Mutating a nanobody against a Cytophagia glutaredoxin

The target, a glutaredoxin from Cytophagia (possibly one domain of the protein): MQFHPNEMFLLYNPQSSDGKKTKAMALDICSNINEVDSLNEKFGPTYWKEVITMLGVEPMALLDQSHPDFKSKVGSQTYTMTGWLDVIMHNPQLIKNPIAIFNGKAIICHQPADILKLGTPKSASKVLPHLKREE

The starting binder, a nanobody of 115 residues, numbered sequentially and not by an antibody scheme: QVQLVESGGGLVQAGGSLRLSCAASGFTITSLLTAWYRQAPGKEREWVAAILRRGGILKYADSVKGRFTISRDNAKNTVYLQMNSLKPEDTAVYYCYVLGDEEYWGQGTQVTVSA

Here is the predicted structure of the unmutated complex.
Amino acid sequence: MQFHPNEMFLLYNPQSSDGKKTKAMALDICSNINEVDSLNEKFGPTYWKEVITMLGVEPMALLDQSHPDFKSKVGSQTYTMTGWLDVIMHNPQLIKNPIAIFNGKAIICHQPADILKLGTPKSASKVLPHLKREE
Amino acid sequence: QVQLVESGGGLVQAGGSLRLSCAASGFTITSLLTAWYRQAPGKEREWVAAILRRGGILKYADSVKGRFTISRDNAKNTVYLQMNSLKPEDTAVYYCYVLGDEEYWGQGTQVTVSA
């Protein structure tokens, strides 16, 4: 899979409330979205390795450790990169979503509005100087 | 000069209401993506509500849906957050956000909800 600069890759659950909100917000920053259903994807290990590399995370960070299947499918075992890719490919229900890639940036969305970070390729925005707290 | 200035925060008892305002100056917010975020002490900044550019569609975080209403008055260049049925968990600094050619953030207004 190639990640085009004018196309957003969006891996998400289209049946979920957060997934629907995330897509709606994604359309506000990019009209050209390659949508992938997180439970029906068939990516190979090369694509998952590229996604992990772009996210800049350890492979375990892709996995939802609170999911009921996490303990039985992953547990506390240590894996090589090849082992992690195998876990990811065979357990799509464990993969955090949404995951988005746009403008050479990748993110795991923990809330729907996180997708908006991909629409700001410049330096992080500043919060104006805080006023001192008033009581 | 470009500014977003929040107001309307304060101390309120649980079950009460507040209306936050965010006045923009130096640019026009009409048809821009606008949003409210909040940050409680020791937590990451959390999205609350948004008005999308596309069709003026309104979106809310699940934790506030049905209790909070975002709106915009283009003539006053101001976005609002009406907060009803407030809970202690809503205590935070609330920030206005606008996405134009750049990101713009306000300086925040404190909302404190006592039990």

The site was mostly helical, formed by one stretch of the target around Lys21, Ala24, Met25, Leu27 and Asp28 and another around Pro112, Ala113 and Leu116, with Gln111 and Thr120 in adjoining loops. All structures and binding outcomes here are computer predictions, not measurements.

At the start, the binder's CDR2 lay along the first stretch, with Arg53 salt-bridged to target Asp28. Leu33 in CDR1 reached both stretches. The framework contributed too: Trp47 rested against target Met25, Pro112 and Ala113, and Asp62 paired with target Lys21. This sequence was the initial working design.

The first variant combined Leu52→Tyr and Arg53→Asn in CDR2 with Tyr97→Leu in CDR3, and was predicted to bind more weakly. It could not be placed reliably on the target. Leu52 had rested against target Ala24, Arg53 had made hydrogen bonds and a salt bridge with Asp28, and Tyr97 had grazed Leu116. Tyrosine adds bulk and asparagine lacks arginine's reach and charge, but the effects could not be separated.

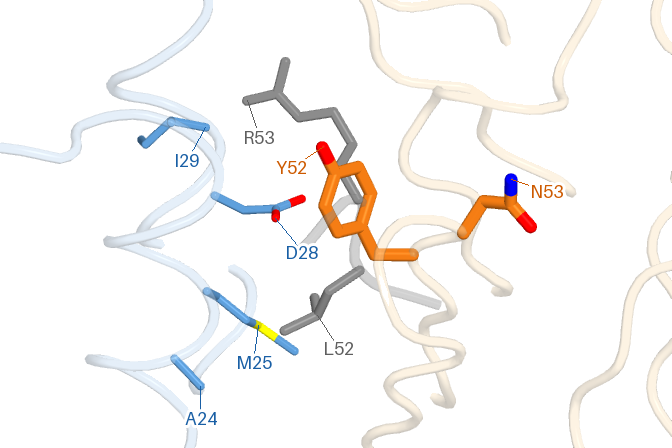
Leu52→Tyr and Arg53→Asn laid onto the earlier pose near target Ala24, Met25, Asp28 and Ile29, with old side chains gray, new ones orange and target residues blue. Here and below, any dashes link polar atoms that lie close in one sampled model; only those that persist from model to model count as bonds in the text.

With Arg53→Lys in CDR2 and Tyr97→Phe and Glu103→Asp in CDR3, predicted binding was weaker. These conservative mutations altered residues facing target Asp28, Leu116 and Thr120, respectively. Although every charge was preserved, no dependable pose emerged to show which mattered.

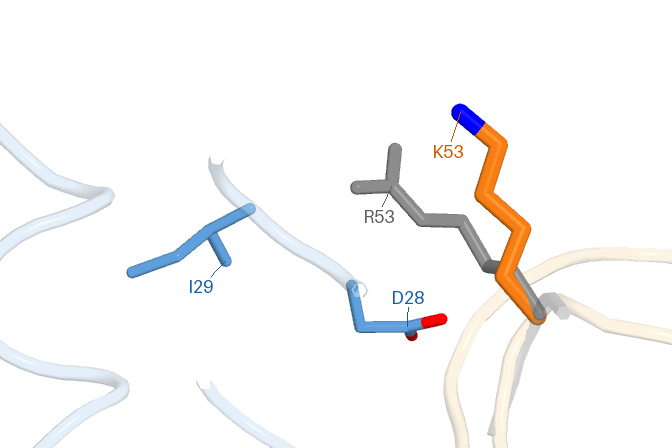
Arg53→Lys laid onto the earlier pose, beside target Asp28 and Ile29.

Leu33→Phe alone, in CDR1, made the modelled interaction weaker. The leucine had fitted against target Asp28 and Leu116, whereas the variant's position was uncertain. Perhaps the larger, rigid ring was hard to accommodate with the surrounding residues as they then stood.

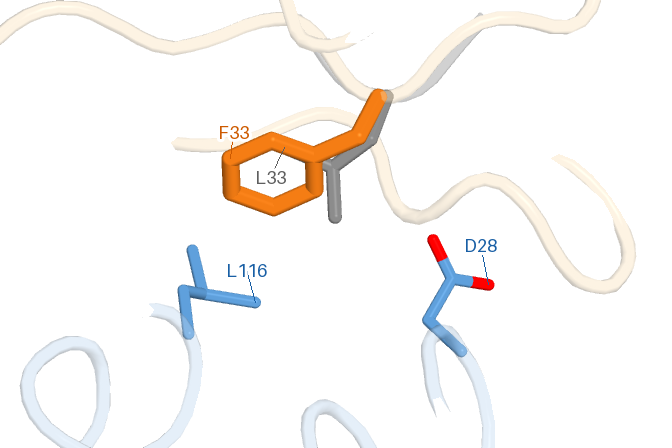
Leu33→Phe laid onto the earlier pose, with target Asp28 and Leu116.

A variant carrying Thr34→Leu, also in CDR1, was predicted to bind more tightly and became the working design. Neither residue made steady contact with the target, so direct contacts do not explain the gain. The pose shifted, however, and the more hydrophobic side chain may have changed packing within the nanobody and thus how its loops were presented.

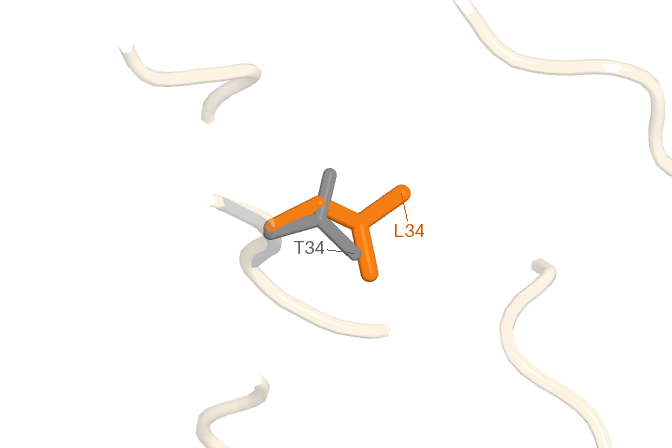
Thr34→Leu, with the old binder laid onto the new pose and no target residue close enough to draw.

On this background, Arg53→Lys by itself left predicted binding far weaker. The arginine's hydrogen bonds and salt bridge to target Asp28 gave way to an unresolved pose. Lysine keeps the charge but lacks the flat guanidinium group that can donate several hydrogen bonds at once, a geometry on which this particular arrangement may have relied.

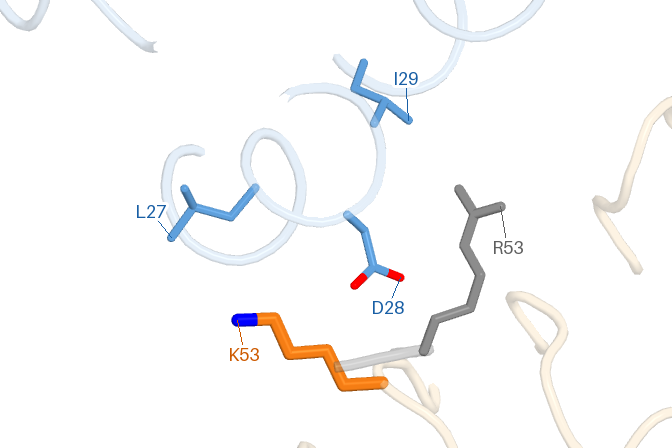
Arg53→Lys laid onto the earlier pose, near target Leu27, Asp28 and Ile29.

The modelled interaction got much weaker with Leu52→Ile. In the working design, this CDR2 leucine lay against target Ala24, Met25 and Asp28; its isomer yielded no trustworthy placement. Isoleucine branches closer to the backbone, which suggests that shape mattered here beyond hydrophobicity.

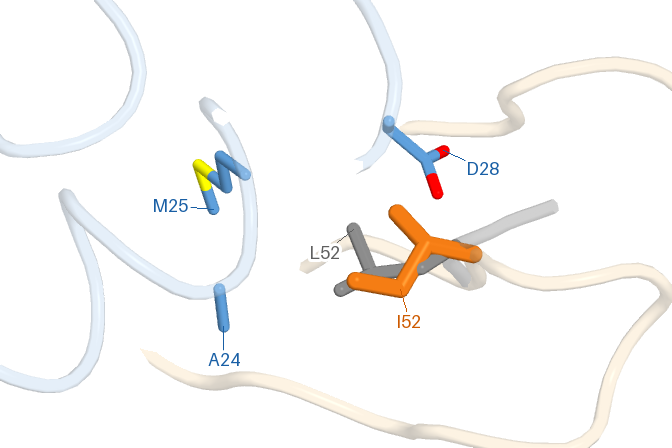
Leu52→Ile laid onto the earlier pose, facing target Ala24, Met25 and Asp28.

Gly26→Lys and Leu33→Phe in CDR1, together with Tyr97→Ser in CDR3, gave far weaker predicted binding. Gly26 had no regular target contact, Leu33 met Asp28 and Leu116, and Tyr97 only brushed Leu116. The complex was poorly defined, and the phenylalanine, the lost tyrosine ring or the loss of a flexible glycine could each have contributed.

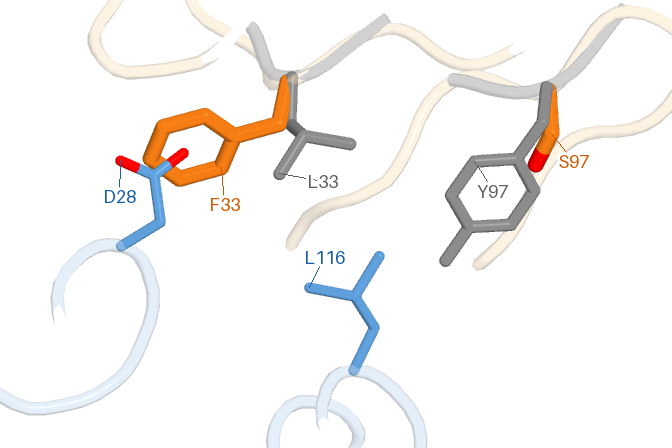
Leu33→Phe and Tyr97→Ser laid onto the earlier pose, with target Asp28 and Leu116.

The CDR3 variant Glu102→Asp was predicted to bind much more weakly. The glutamate had only skimmed target Ala124, Ser125 and Lys126, yet shortening it by one methylene left the binder without a settled position. Such light contacts do not account for so large a drop.

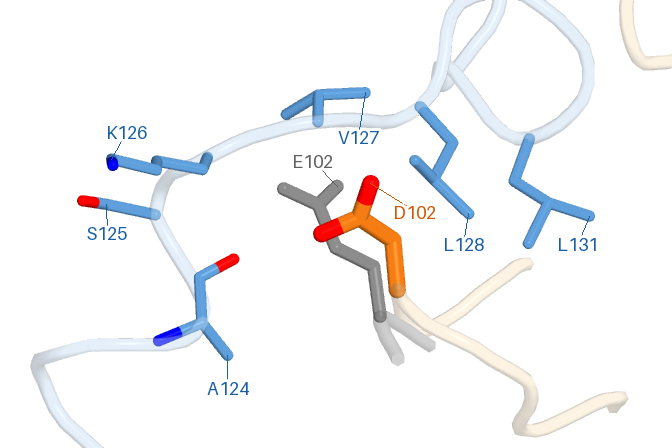
Glu102→Asp laid onto the earlier pose, near target Ala124 to Leu128 and Leu131.

Combining Phe27→Met and Leu33→Ile in CDR1 with Leu52→Pro in CDR2 made the modelled interaction far weaker. Phe27 had no steady partner on the target, but the two leucines together had covered Ala24, Met25, Asp28 and Leu116. No reliable pose remained. Proline restricts the backbone and removes its amide hydrogen, making it a plausible cause, though it was not tested alone.

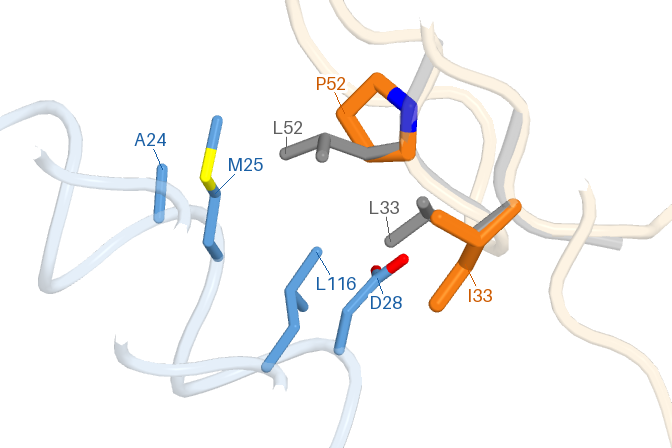
Leu52→Pro and Leu33→Ile laid onto the earlier pose, with target Ala24, Met25, Asp28 and Leu116.

Next came Leu33→Phe with the CDR2 mutations Ile57→Glu and Lys59→Gln, for which predicted binding was stronger. All three were carried forward. In a shifted pose, Phe33 kept the contact with target Leu116 and exchanged Asp28 for Met25, giving the ring two hydrophobic partners. Glu57 just reached target Ala24, where isoleucine had made no steady contact. Gln59 settled against target Lys21 and Met25, which the lysine had only grazed, possibly because a positive charge near Lys21 was gone. Meanwhile, binder Arg53 lost its salt bridge to Asp28.

No single mutation can take the credit, but the value of phenylalanine at position 33 evidently depended on its context.

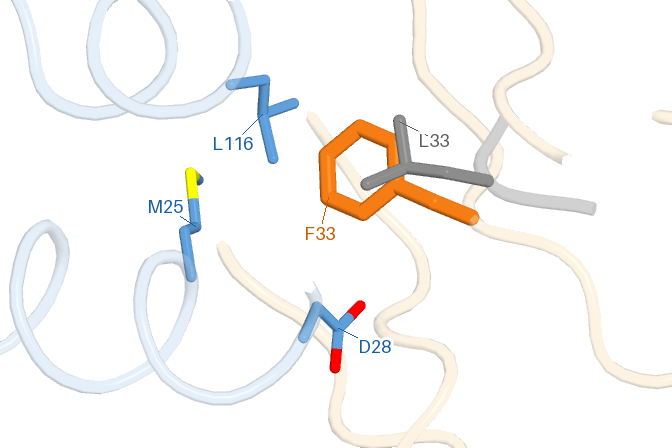
Leu33→Phe with target Met25, Asp28 and Leu116.

Leu32→Lys in CDR1, with Arg53→Lys and Gln59→Met in CDR2, made the modelled interaction stronger, and this variant became the working design. Position 32 made no steady target contact before or after. Met59 added target Ala24 to its contacts with Lys21 and Met25; a flexible, nonpolar side chain suits that surface, including the aliphatic stem of the lysine. Lys53 kept the backbone hydrogen bond and close contact with target Asp28 and added a hydrogen bond to that residue's backbone. The pose moved again, and binder Leu52 lost touch with Asp28 while Asp62 lost a hydrogen bond to target Ser17.

Lysine may have been acceptable at position 53 this time because the arginine's salt bridge had already gone, though the three effects were not isolated.

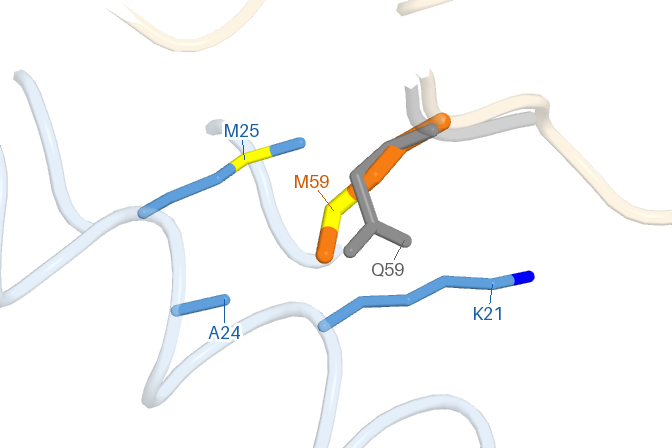
Gln59→Met with target Lys21, Ala24 and Met25.

Leu99→Phe in CDR3 left predicted binding about the same. The leucine had leaned on target Leu116, whereas the ring lay against Gly119, and binder Tyr97 took up contact with Leu116. This looked like an even exchange, and the working design kept leucine.

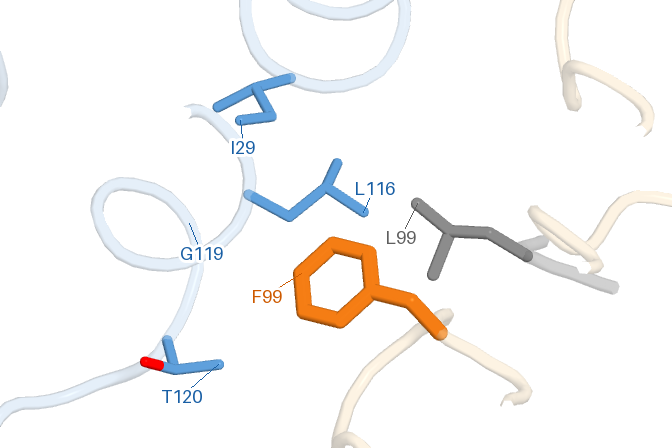
Leu99→Phe with target Ile29, Leu116, Gly119 and Thr120.

A variant with Ala50→Glu and Leu52→Ile in CDR2 and Tyr97→Ser in CDR3 was predicted to bind far more weakly. Ala50 had sat at the edge of target Met25, Leu52 against Ala24 and Met25, and Tyr97 just within reach of Leu116 and Thr120. The new pose was indeterminate. A carboxylate beside Met25 could be costly to bury, but Leu52→Ile had already been damaging alone, so the glutamate's share is unknown.

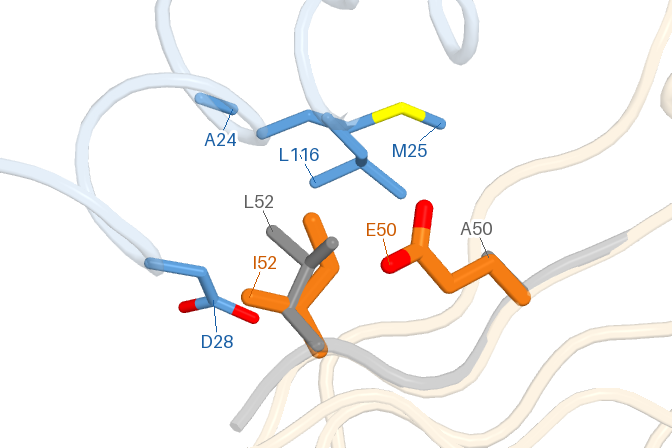
Leu52→Ile and Ala50→Glu laid onto the earlier pose, near target Ala24, Met25, Asp28 and Leu116.

With Phe33→Asp in CDR1, predicted binding was weaker. The aspartate still touched target Leu116, but gave up Met25 and came against the like charge of Asp28. As the pose shifted, binder Leu52 moved from Ala24 to Asp28, and Leu99 lost Leu116. Binder Lys53 and Arg54 both gained salt bridges to Asp28, which apparently could not offset the repulsion and lost hydrophobic contact.

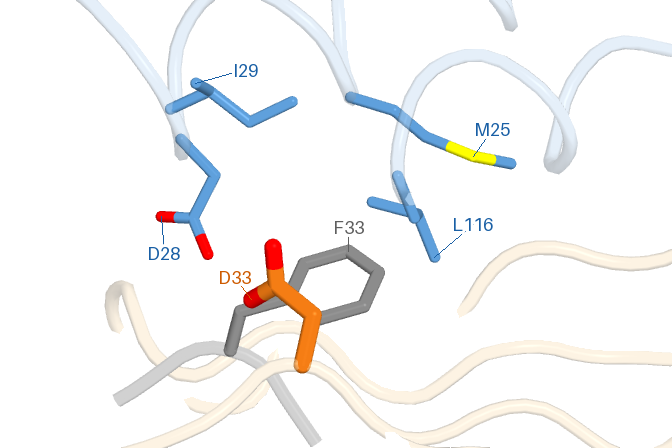
Phe33→Asp with target Met25, Asp28, Ile29 and Leu116.

Arg54→Lys in CDR2 made no real difference to the modelled interaction and was not kept. Contact with target Leu27 disappeared, while the hydrogen bond from the binder's backbone to Asp28 survived. That bond needs no particular side chain, which may explain the tolerance.

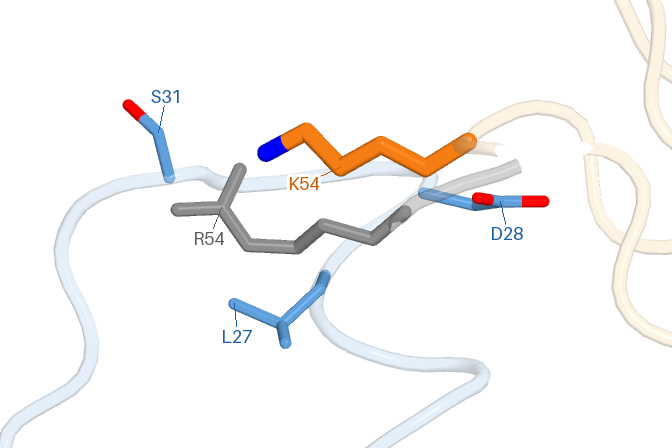
Arg54→Lys with target Leu27, Asp28 and Ser31.

Ser31→Asn in CDR1, together with the CDR2 reversions Lys53→Arg and Met59→Lys, made predicted binding much weaker. Neither residue at position 31 engaged the target steadily. In a shifted pose, Arg53 regained its salt bridge to target Asp28 and hydrogen-bonded to the backbone of Leu27 instead of that of Asp28. Lys59 retained only target Met25, losing Lys21 and Ala24. Returning a positive charge near Lys21 is a plausible, unproven cause; the restored salt bridge was in any case not enough to compensate.

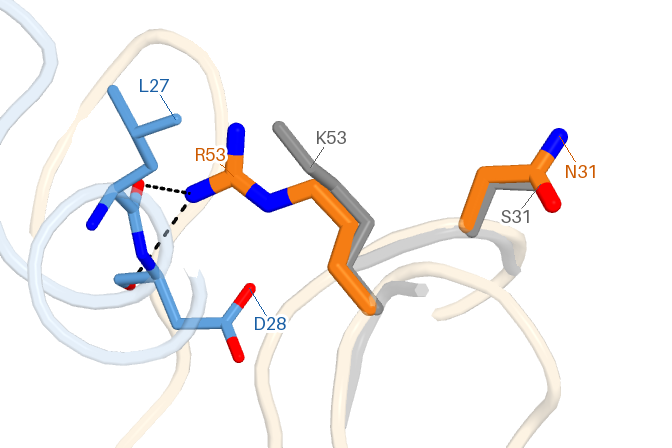
Lys53→Arg and Ser31→Asn near target Leu27 and Asp28, with the old binder laid onto the new pose.

The best design overall carried Leu32→Lys, Leu33→Phe, Thr34→Leu, Arg53→Lys, Ile57→Glu and Lys59→Met. It was predicted to bind far more tightly than the starting nanobody, with a confidently modelled interface.

Its sequence: QVQLVESGGGLVQAGGSLRLSCAASGFTITSKFLAWYRQAPGKEREWVAAILKRGGELMYADSVKGRFTISRDNAKNTVYLQMNSLKPEDTAVYYCYVLGDEEYWGQGTQVTVSA

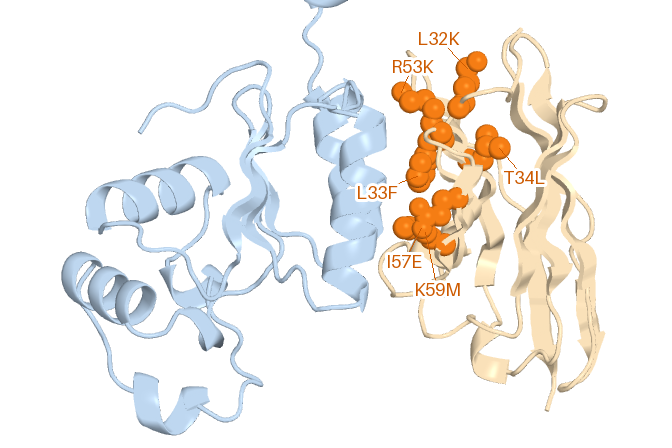
The whole final complex, with the target pale blue, the binder pale orange and side chains that differ from the start as orange spheres.

For this target, the predictions favor nonpolar cover over Ala24, Met25 and Leu116. The binder supplied it through leucine at 52, where every variant with a replacement fared worse, methionine at 59, and phenylalanine at 33, the last two being adopted only alongside other mutations. Position 99 accepted leucine or phenylalanine, and leucine at 34 helped without steady target contact. At target Asp28, the favored arrangement used hydrogen bonds from binder positions 53 and 54, with no salt bridge required. Position 54 took either basic residue, while the choice at 53 depended on the background.

The framework contacts were never mutated but remained part of the interface: Trp47 against target Lys21, Met25, Pro112 and Ala113, Tyr37 against Ala113, Asp62 paired with Lys21, and backbone hydrogen bonds to Gln111 and Lys21. On the binder, the predictions argue against aspartate at 33, isoleucine at 52 and shortening Glu102, and more tentatively against lysine at 59 or removing the ring at 97.